How do you hold on to a protein surface made largely of methionine and other greasy side chains, with charged and polar groups set right beside them? A binder has to cover the oily parts without depriving the polar ones of partners. That was the problem at this mostly helical site on a putative sterol carrier protein from Cytophagales.

The target had this sequence: MSLESFTERVKKVVGTDSGLGKSVKFDLKGEGVVFVDATQVPNVISHEDKEADCTVKISEENANKMIDGDLNLMAAYMTGKVKVNGDMEMAMKVVQLIARRVKEGNI

The starting design was a three-helix minibinder of 70 residues: NPPTPAELAAIIAQISTLLKQAKQKVKEAKEAGEPVEKAVKRQQREFVQTFKDQGSDEGVRILRALMGEY

Folding the sequences together gives this model.
Amino acid sequence: MSLESFTERVKKVVGTDSGLGKSVKFDLKGEGVVFVDATQVPNVISHEDKEADCTVKISEENANKMIDGDLNLMAAYMTGKVKVNGDMEMAMKVVQLIARRVKEGNI
Amino acid sequence: NPPTPAELAAIIAQISTLLKQAKQKVKEAKEAGEPVEKAVKRQQREFVQTFKDQGSDEGVRILRALMGEY
């Protein structure tokens, strides 16, 4: 899965207004970043590697599994395969949003 | 019955705190020679039981989503 493909899936998860209200950066460990600025409506998605309220460091492979709903994020977090810096509650809200979009069939 | 926004926020905050603690507990268990997969599964069971004991169907649902069990 490419950075561009993951970005398009993130855009579908976020929509025009995710309701997150803060910034979240997905750091794909050398494959680039997907930065979600939800402080603006419409929410803005970019590849700019800047400081966010919450940074989720995750391999591209695991990021794809996360959006598919096939990743045990609890296990990944506990073992260090997924790292979260900053607002952990924001990371939890993102996971809830992903789960809802998967259930709805939107992604 | 769905939780209020305040109840949902409290559930999320509690899970966040428990996850940070569980990561440390898994690290300590690994350093003590326990297989990592065993330590992880024990933490997951304790999380689910915690929210079941509270009667929090929403907490359990959130935990299952985190485990990839939509």
């Amino acid at each position: 899965m490419s950075l561009e493909s993951f970005t398009e899936r993130v855009k579908k998860v976020v929509g025009t207004d995710s309701g997150l209200g803060k910034s979240v950066k997905f750091d794909l460990k050398g494959e680039g970043v997907v930065f979600v600025d939800a402080t603006q409506v419409p929410n803005v998605i970019s590849h700019e590697d800047k400081e966010a309220d919450c940074t989720v460091k995750i391999s591209e492979e695991n990021a794809n599994k996360m959006i598919d709903g096939d990743l045990n994020l609890m296990a990944a977090y506990m073992t260090g395969k997924v790292k979260v810096n900053g607002d952990m509650e924001m990371a939890m809200k993102v996971v809830q949003l992903i789960a809802r979009r998967v259930k709805e069939g939107n992604i | 019955n769905p939780p209020t926004p305040a109840e949902l926020a409290a559930i999320i905050a509690q899970i966040s705190t428990l996850l940070k603690q569980a990561k440390q507990k898994v690290k300590e268990a690994k350093e003590a020679g326990e297989p990592v997969e065993k330590a992880v599964k024990r933490q997951q069971r304790e999380f689910v039981q915690t929210f079941k004991d509270q009667g929090s169907d929403e907490g359990v649902r959130i935990l299952r989503a985190l485990m990839g069990e939509y």

All the structures and effects I describe came from computation, and none from experiment. A script chose the changes, and each variant was compared with the best design up to that point, which I call the parent sequence.

The first variant was L19M, in helix 1, where the binder's Leu19 lay against target residues Met74, Tyr77 and Met88. The bottom line was that predicted binding was unaffected. Methionine reached the same residues, and the binder's Phe47 picked up the target's Met78. One flexible hydrocarbon-rich side chain apparently stood in for another, and leucine stayed.

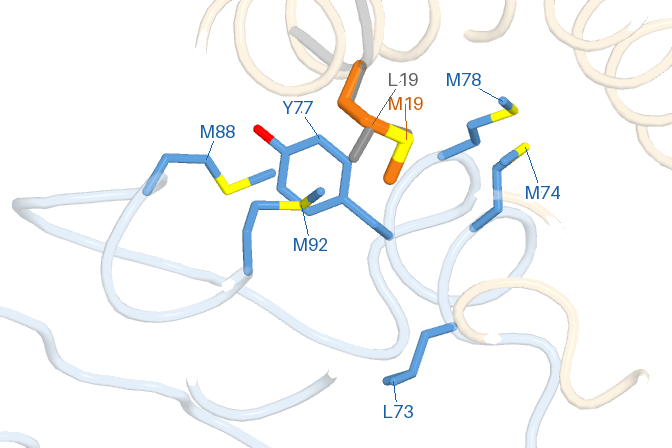
L19M near target Met74, Tyr77 and Met88, with the old side chain in gray, the new one in orange and the target's residues in blue. These views use one predicted model apiece and draw its polar contacts as dashes; the discussion ignores those that don't recur across predictions.

G68N/Y70N altered the binder's tail, where Gly68 grazed the target's Gly69 and Leu71, and Tyr70 rested on the target's Gly69, Ala99 and Val102. Were the pair adopted, the target was expected to be held about equally tightly. Asn68 hydrogen-bonded to the backbone of target Gly69 and touched Asp70 beside it, while the binder's Asn70 found no lasting partner. A gain may have offset a loss. Neither change was kept.

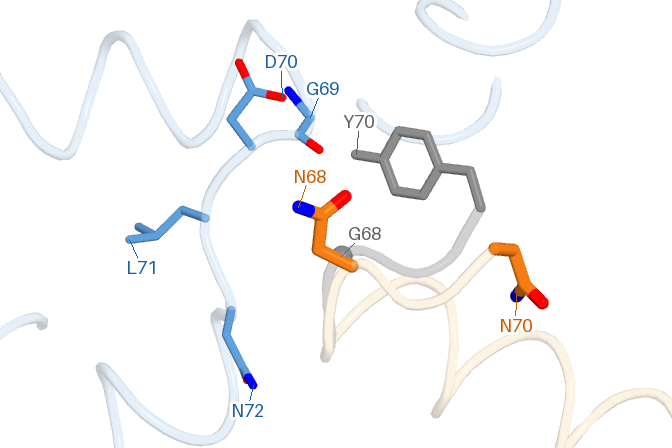
G68N/Y70N beside target Gly69, Asp70 and Leu71, with the old binder overlaid on the new pose.

K23Y replaced a helix 1 lysine that leaned on the target's Tyr77 and Met78. If this change was made, binding was predicted to be comparable. Tyrosine met the same partners, while the binder's Tyr70 lost touch with target Val102. The lysine's carbon chain probably supplied enough packing already, and it remained.

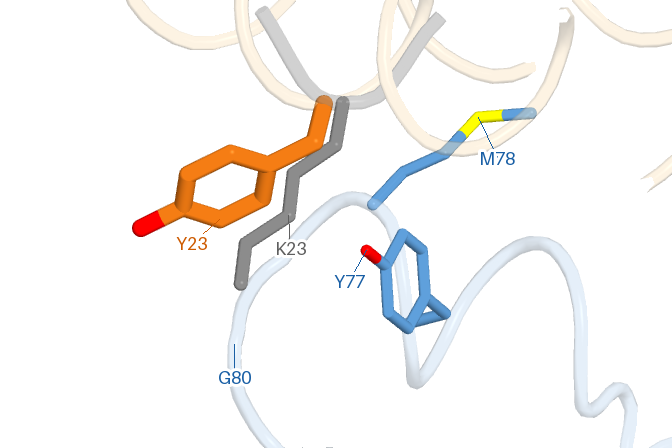
K23Y next to target Tyr77 and Met78.

I12E came earlier in helix 1, where isoleucine sat against the target's Glu89 and Met92. Its computed effect on binding went down as favorable. Glutamate gave up Met92 but lay along target Glu89 and Lys93, forming a salt bridge with that lysine and a hydrogen bond to target Gln96. Elsewhere, the binder's Leu19 slipped off target Met88. This polar edge of the site seemed to suit a side chain able to hydrogen-bond, and the variant became the parent sequence.

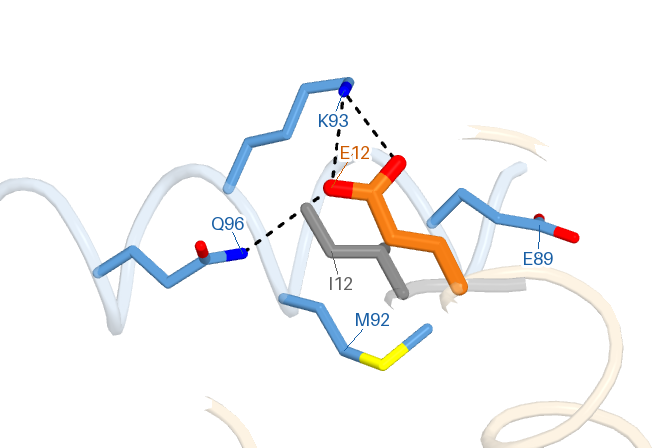
I12E among target Glu89, Met92, Lys93 and Gln96.

E12K then reversed the charge of the glutamate that paired with target Lys93 and bonded to Gln96. The upshot was no real difference in modelled binding. Lysine had no salt bridge, but it touched target Glu89 and Met92 and kept the hydrogen bond to Gln96, which also gained one from the binder's Glu58. That suggested the sign of the charge mattered less than polar contact with Gln96. Glu12 stayed.

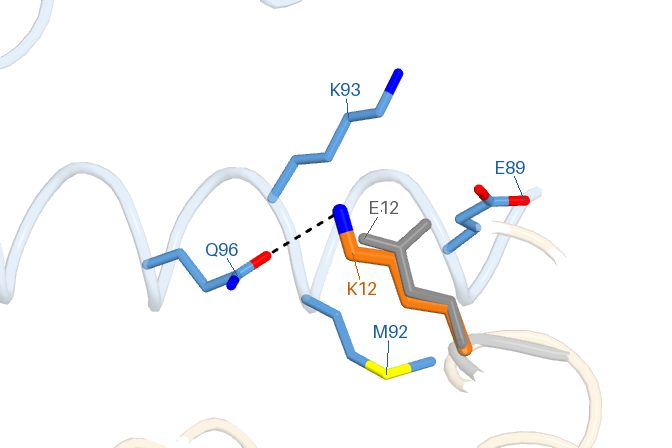
E12K facing target Glu89, Lys93 and Gln96.

E12V/A13L exchanged that same glutamate along with the binder's Ala13, which only brushed target Glu89. With both adopted, the target was predicted to be held more weakly. Val12 lay against the target's Glu89 and Met92 with no salt bridge or hydrogen bond, and Leu13 made no consistent contact. Losing the polar interactions was the likely cost, although the two changes were not separated. The pair was dropped.

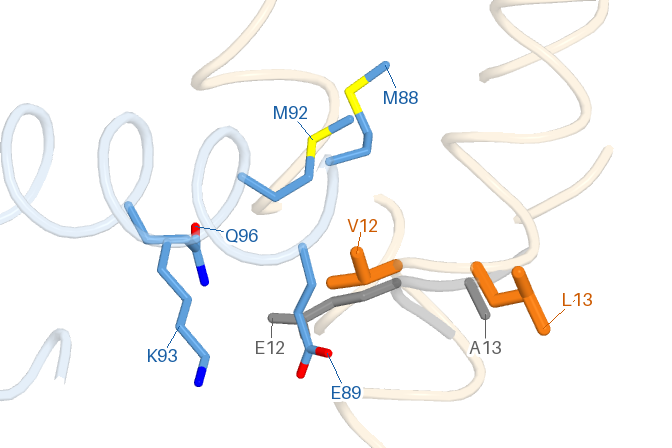
E12V/A13L alongside target Glu89, Met92, Lys93 and Gln96.

I15L moved the branch point of a helix 1 side chain that rested on target Met92. With this change made, binding was expected to be similar. Leucine still covered Met92, though the binder's Leu66 no longer did. Either isomer seemed adequate here, and the parent sequence kept isoleucine.

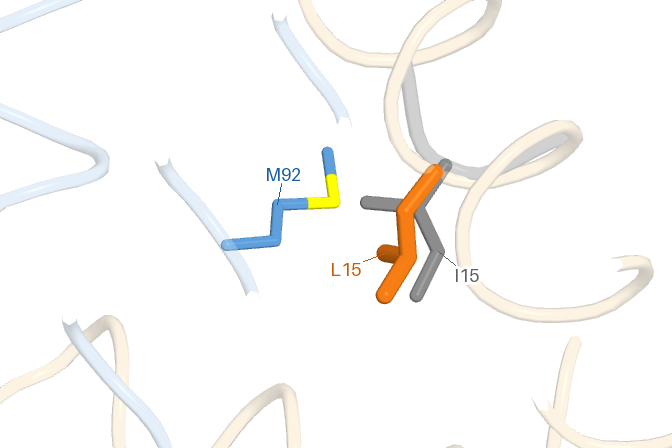
I15L against target Met92.

Y70M returned to the binder's terminal tyrosine, which lay over target Gly69, Ala99 and Val102. The predicted effect on binding was essentially null. Methionine retained Gly69 and Ala99 but let go of Val102, so the ring probably contributed little that mattered. The change was not carried forward.

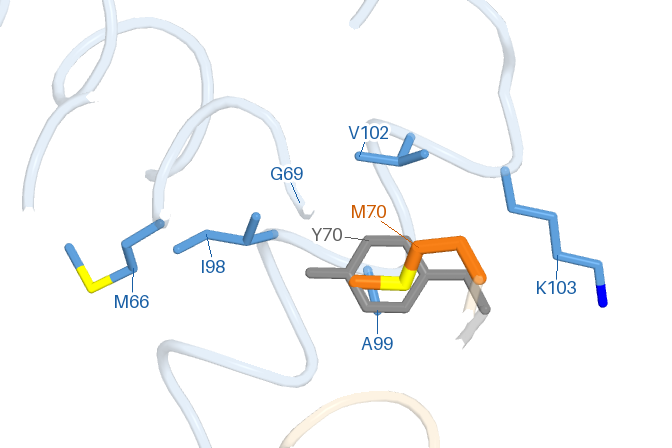
Y70M near target Gly69, Ala99 and Val102.

Y70F removed only the hydroxyl from that tyrosine, on the same target patch. In short, computed binding was unaffected. Yet phenylalanine had no stable contact with the target at all. I took this as a sign that the end of the chain was loosely held and bore little of the load. Tyr70 remained.

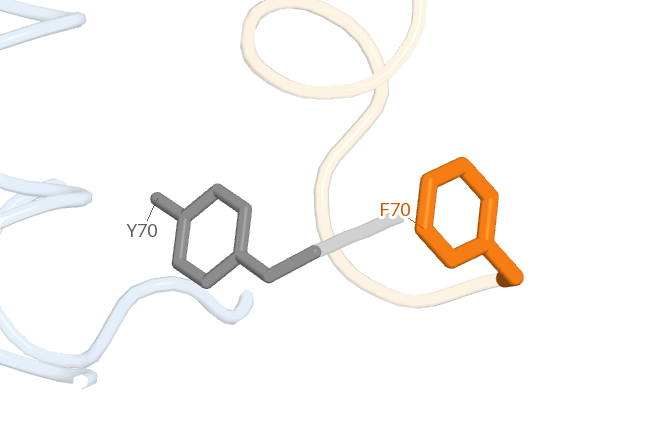
Y70F with the old binder overlaid on the new pose and no target residue near enough to draw.

L63Y/M67S changed helix 3, where Leu63 touched target Met74 and Met67 spanned target Asn72 and Met74. Had these been adopted, the modelled grip on the target would have been weaker. Tyr63 still reached Met74, but Ser67 only skimmed the target's Leu71 and Asn72, and the binder's Leu66 lost target Met92. Serine may have been too short to help cover Met74, or tyrosine too bulky for its place; this variant could not tell those apart.

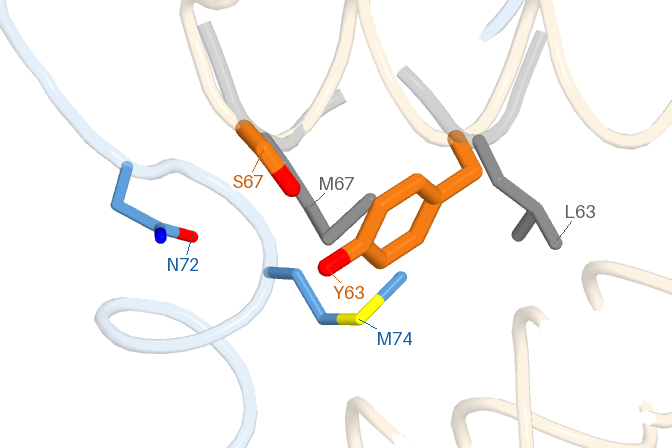
L63Y/M67S around target Asn72 and Met74.

A22G/F47I trimmed two binder side chains: Ala22 in helix 1, which touched target Met78, and Phe47 in helix 2, which touched target Met74. If both changes were made, binding was predicted to be better. Gly22 hardly reached Met78, and Ile47 stayed on Met74. Relative to the parent sequence, the binder's Leu19 and Lys20 gained contact with target Met88, and its Gln44 with Met74. Smaller residues perhaps let the helices settle more closely, though neither change could be credited alone. Both entered the parent sequence.

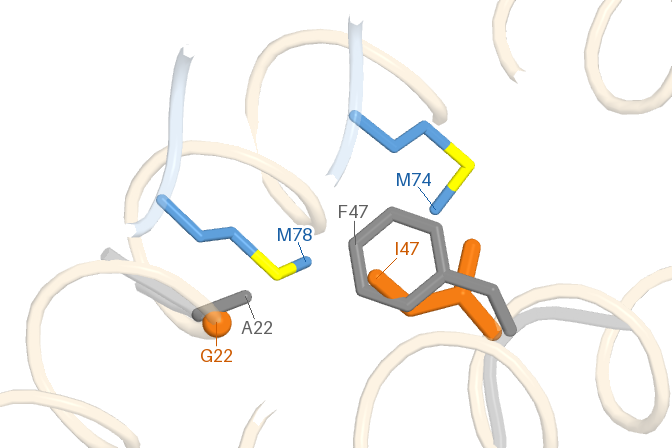
A22G/F47I beside target Met74 and Met78.

E12W put a large aromatic ring in place of the glutamate that engaged target Lys93 and Gln96. Its effect on binding was computed to be unfavorable. Tryptophan spread across the target's Glu89, Met92, Lys93 and Gln96, but without the salt bridge or hydrogen bond. Despite new contacts from the binder's Ala65 and Tyr70, its Ile15 and Ile62 lost their packing, and its Leu66 lost a backbone hydrogen bond to target Met74. Bulk seemed a poor substitute for polar pairing, and Glu12 was retained.

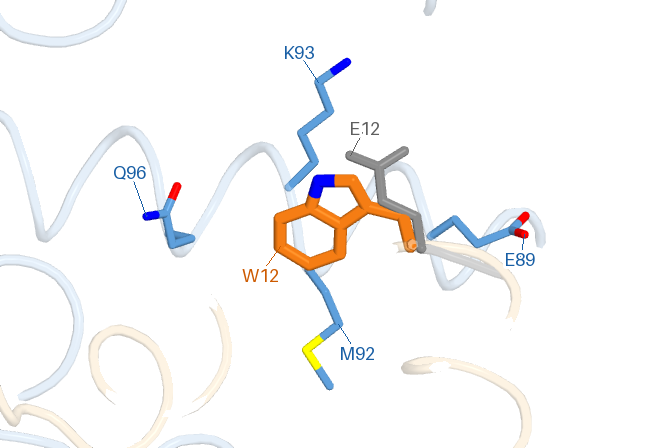
E12W among target Glu89, Met92, Lys93 and Gln96.

A65I enlarged a helix 3 alanine that only just reached the target's Val95 and Ala99. The bottom line here was improved predicted binding. Isoleucine packed against both, and the binder's Tyr70 also gained contact with Val95. The larger side chain probably filled a hydrophobic gap that a methyl group had left open. This variant became the parent sequence.

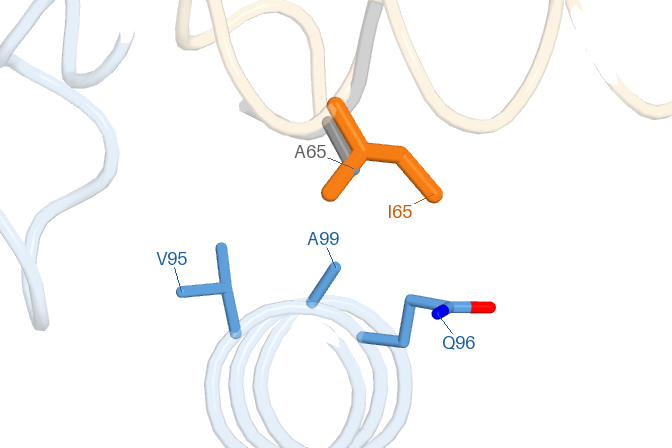
A65I facing target Val95, Gln96 and Ala99.

A13G/L19F changed helix 1 at Ala13, on the fringe of target Glu89, and at Leu19, then resting on target Met74 and Tyr77. Were they adopted, the target was expected to be held about as tightly as before. Gly13 remained marginal. Phe19 added target Met88, but the binder's Val40 came off target Met78, and its Ile47 and Leu63 came off Met74. The ring may have gained ground at its neighbors' expense, and the pair was set aside.

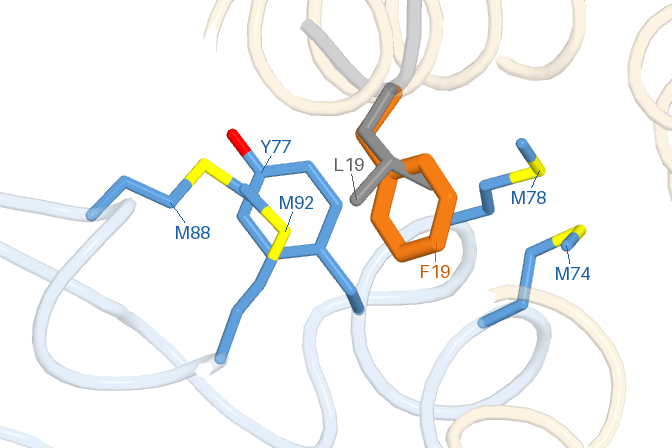
L19F near target Met74, Tyr77, Met78 and Met88.

L19V shortened the same leucine over target Met74 and Tyr77. With valine there, modelled binding was comparable. It kept both partners and added target Met88. The binder's Ile65 gained target Gln96, while its Ser16 lost Met88 and its Ile47 lost Met74. The packing appeared merely to redistribute, so Leu19 stayed.

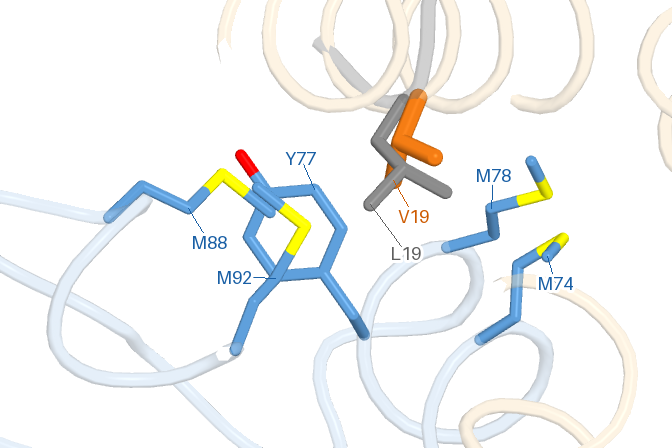
L19V beside target Met74, Tyr77 and Met88.

L19M came up again, now in the updated parent sequence, with leucine on target Met74 and Tyr77. Its predicted effect on binding was null. Methionine also reached target Met88, and the binder's Ile65 met target Gln96, but its Val40 lost target Met78. Position 19 seemed to accept hydrophobic side chains of quite different shapes, and the parent sequence stood.

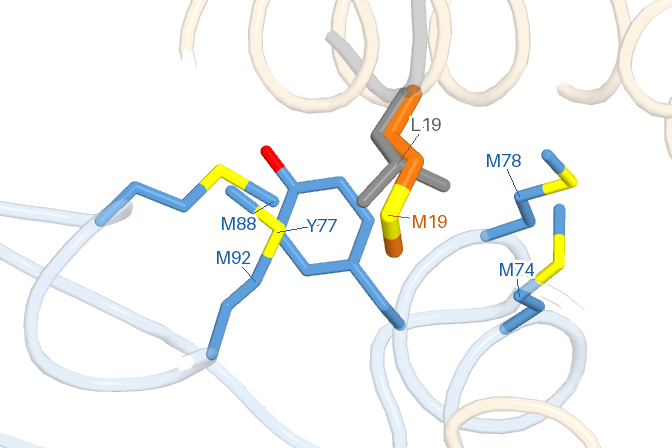
L19M among target Met74, Tyr77, Met78 and Met88.

A13S added a hydroxyl to the binder alanine that brushed target Glu89. The verdict was unchanged binding in the prediction. Serine made the same glancing contact, presumably because this position lay too far toward the edge to do much. Alanine was kept.

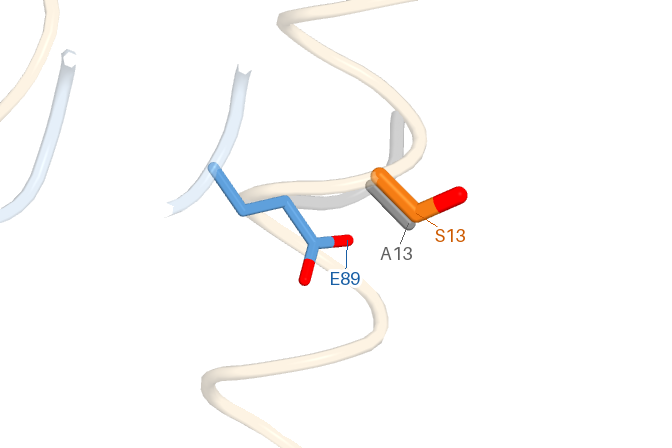
A13S near target Glu89.

E12R/A13K placed positive charges at the binder's Glu12, partner of target Lys93 and Gln96, and at Ala13, beside target Glu89. With both adopted, the target was predicted to be held about equally well. Arg12 lay along the target's Glu89, Met92 and Lys93 and hydrogen-bonded to Gln96, while Lys13 stayed peripheral. Even a like charge close to Lys93 was tolerated, which again pointed to the Gln96 hydrogen bond as the useful common feature. The parent sequence did not change.

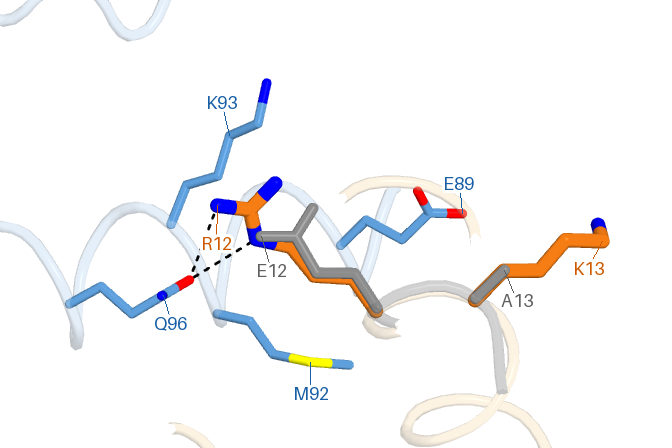
E12R/A13K facing target Glu89, Met92, Lys93 and Gln96.

L63V shortened the helix 3 leucine that sat on target Met74. If it was made, binding was expected to be much the same. Valine still touched Met74, although the binder's Val40 lost target Met78 and its Met67 lost target Asn72. A smaller aliphatic residue apparently sufficed, but offered no advantage, and leucine stayed.

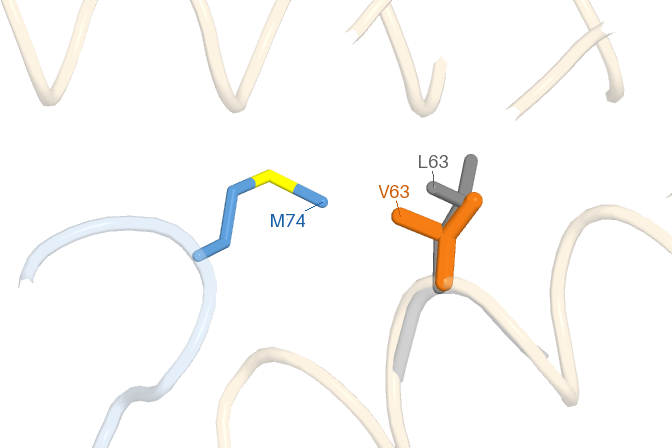
L63V against target Met74.

The best design overall therefore carried I12E/A22G/F47I/A65I. It ranked far above the start in predicted binding, and its interface was modelled with confidence.

Its sequence was: NPPTPAELAAIEAQISTLLKQGKQKVKEAKEAGEPVEKAVKRQQREIVQTFKDQGSDEGVRILRILMGEY

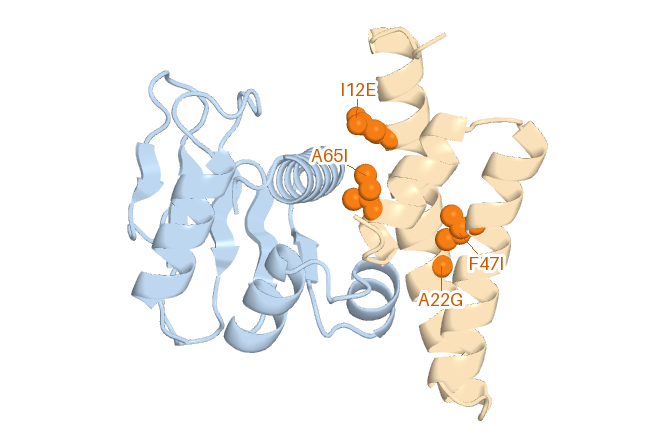
The whole final complex, with the target in pale blue, the binder in pale orange and the side chains that differ from the start as orange spheres.

So what did this target want from a binder? The predictions favored hydrophobic cover for the target's Met74, supplied by binder Leu19, Ile47, Leu63 and Met67, and for its Met78, supplied by binder Val26 and Val40 with Lys23 and Gln43. Binder Ile15 covered target Met92. In helix 3, they preferred isoleucine to alanine at position 65, against target Val95 and Ala99, and across helices 1 and 2 they favored Gly22 with Ile47, tested only together. The binder's Leu66 made backbone hydrogen bonds with target Leu73 and Met74, and its Gln44 bonded to target Asn72, though neither was varied.

At binder position 12, the predictions favored a long polar side chain that could hydrogen-bond to target Gln96, with glutamate, lysine and arginine all serving. Binder positions 13, 19 and 70 were forgiving, as were 15 and 23 for the single changes tried there. The things to avoid, on these predictions, were a hydrophobic residue at position 12, whether small or large, and the combination of tyrosine at 63 with serine at 67 beside the target's Met74.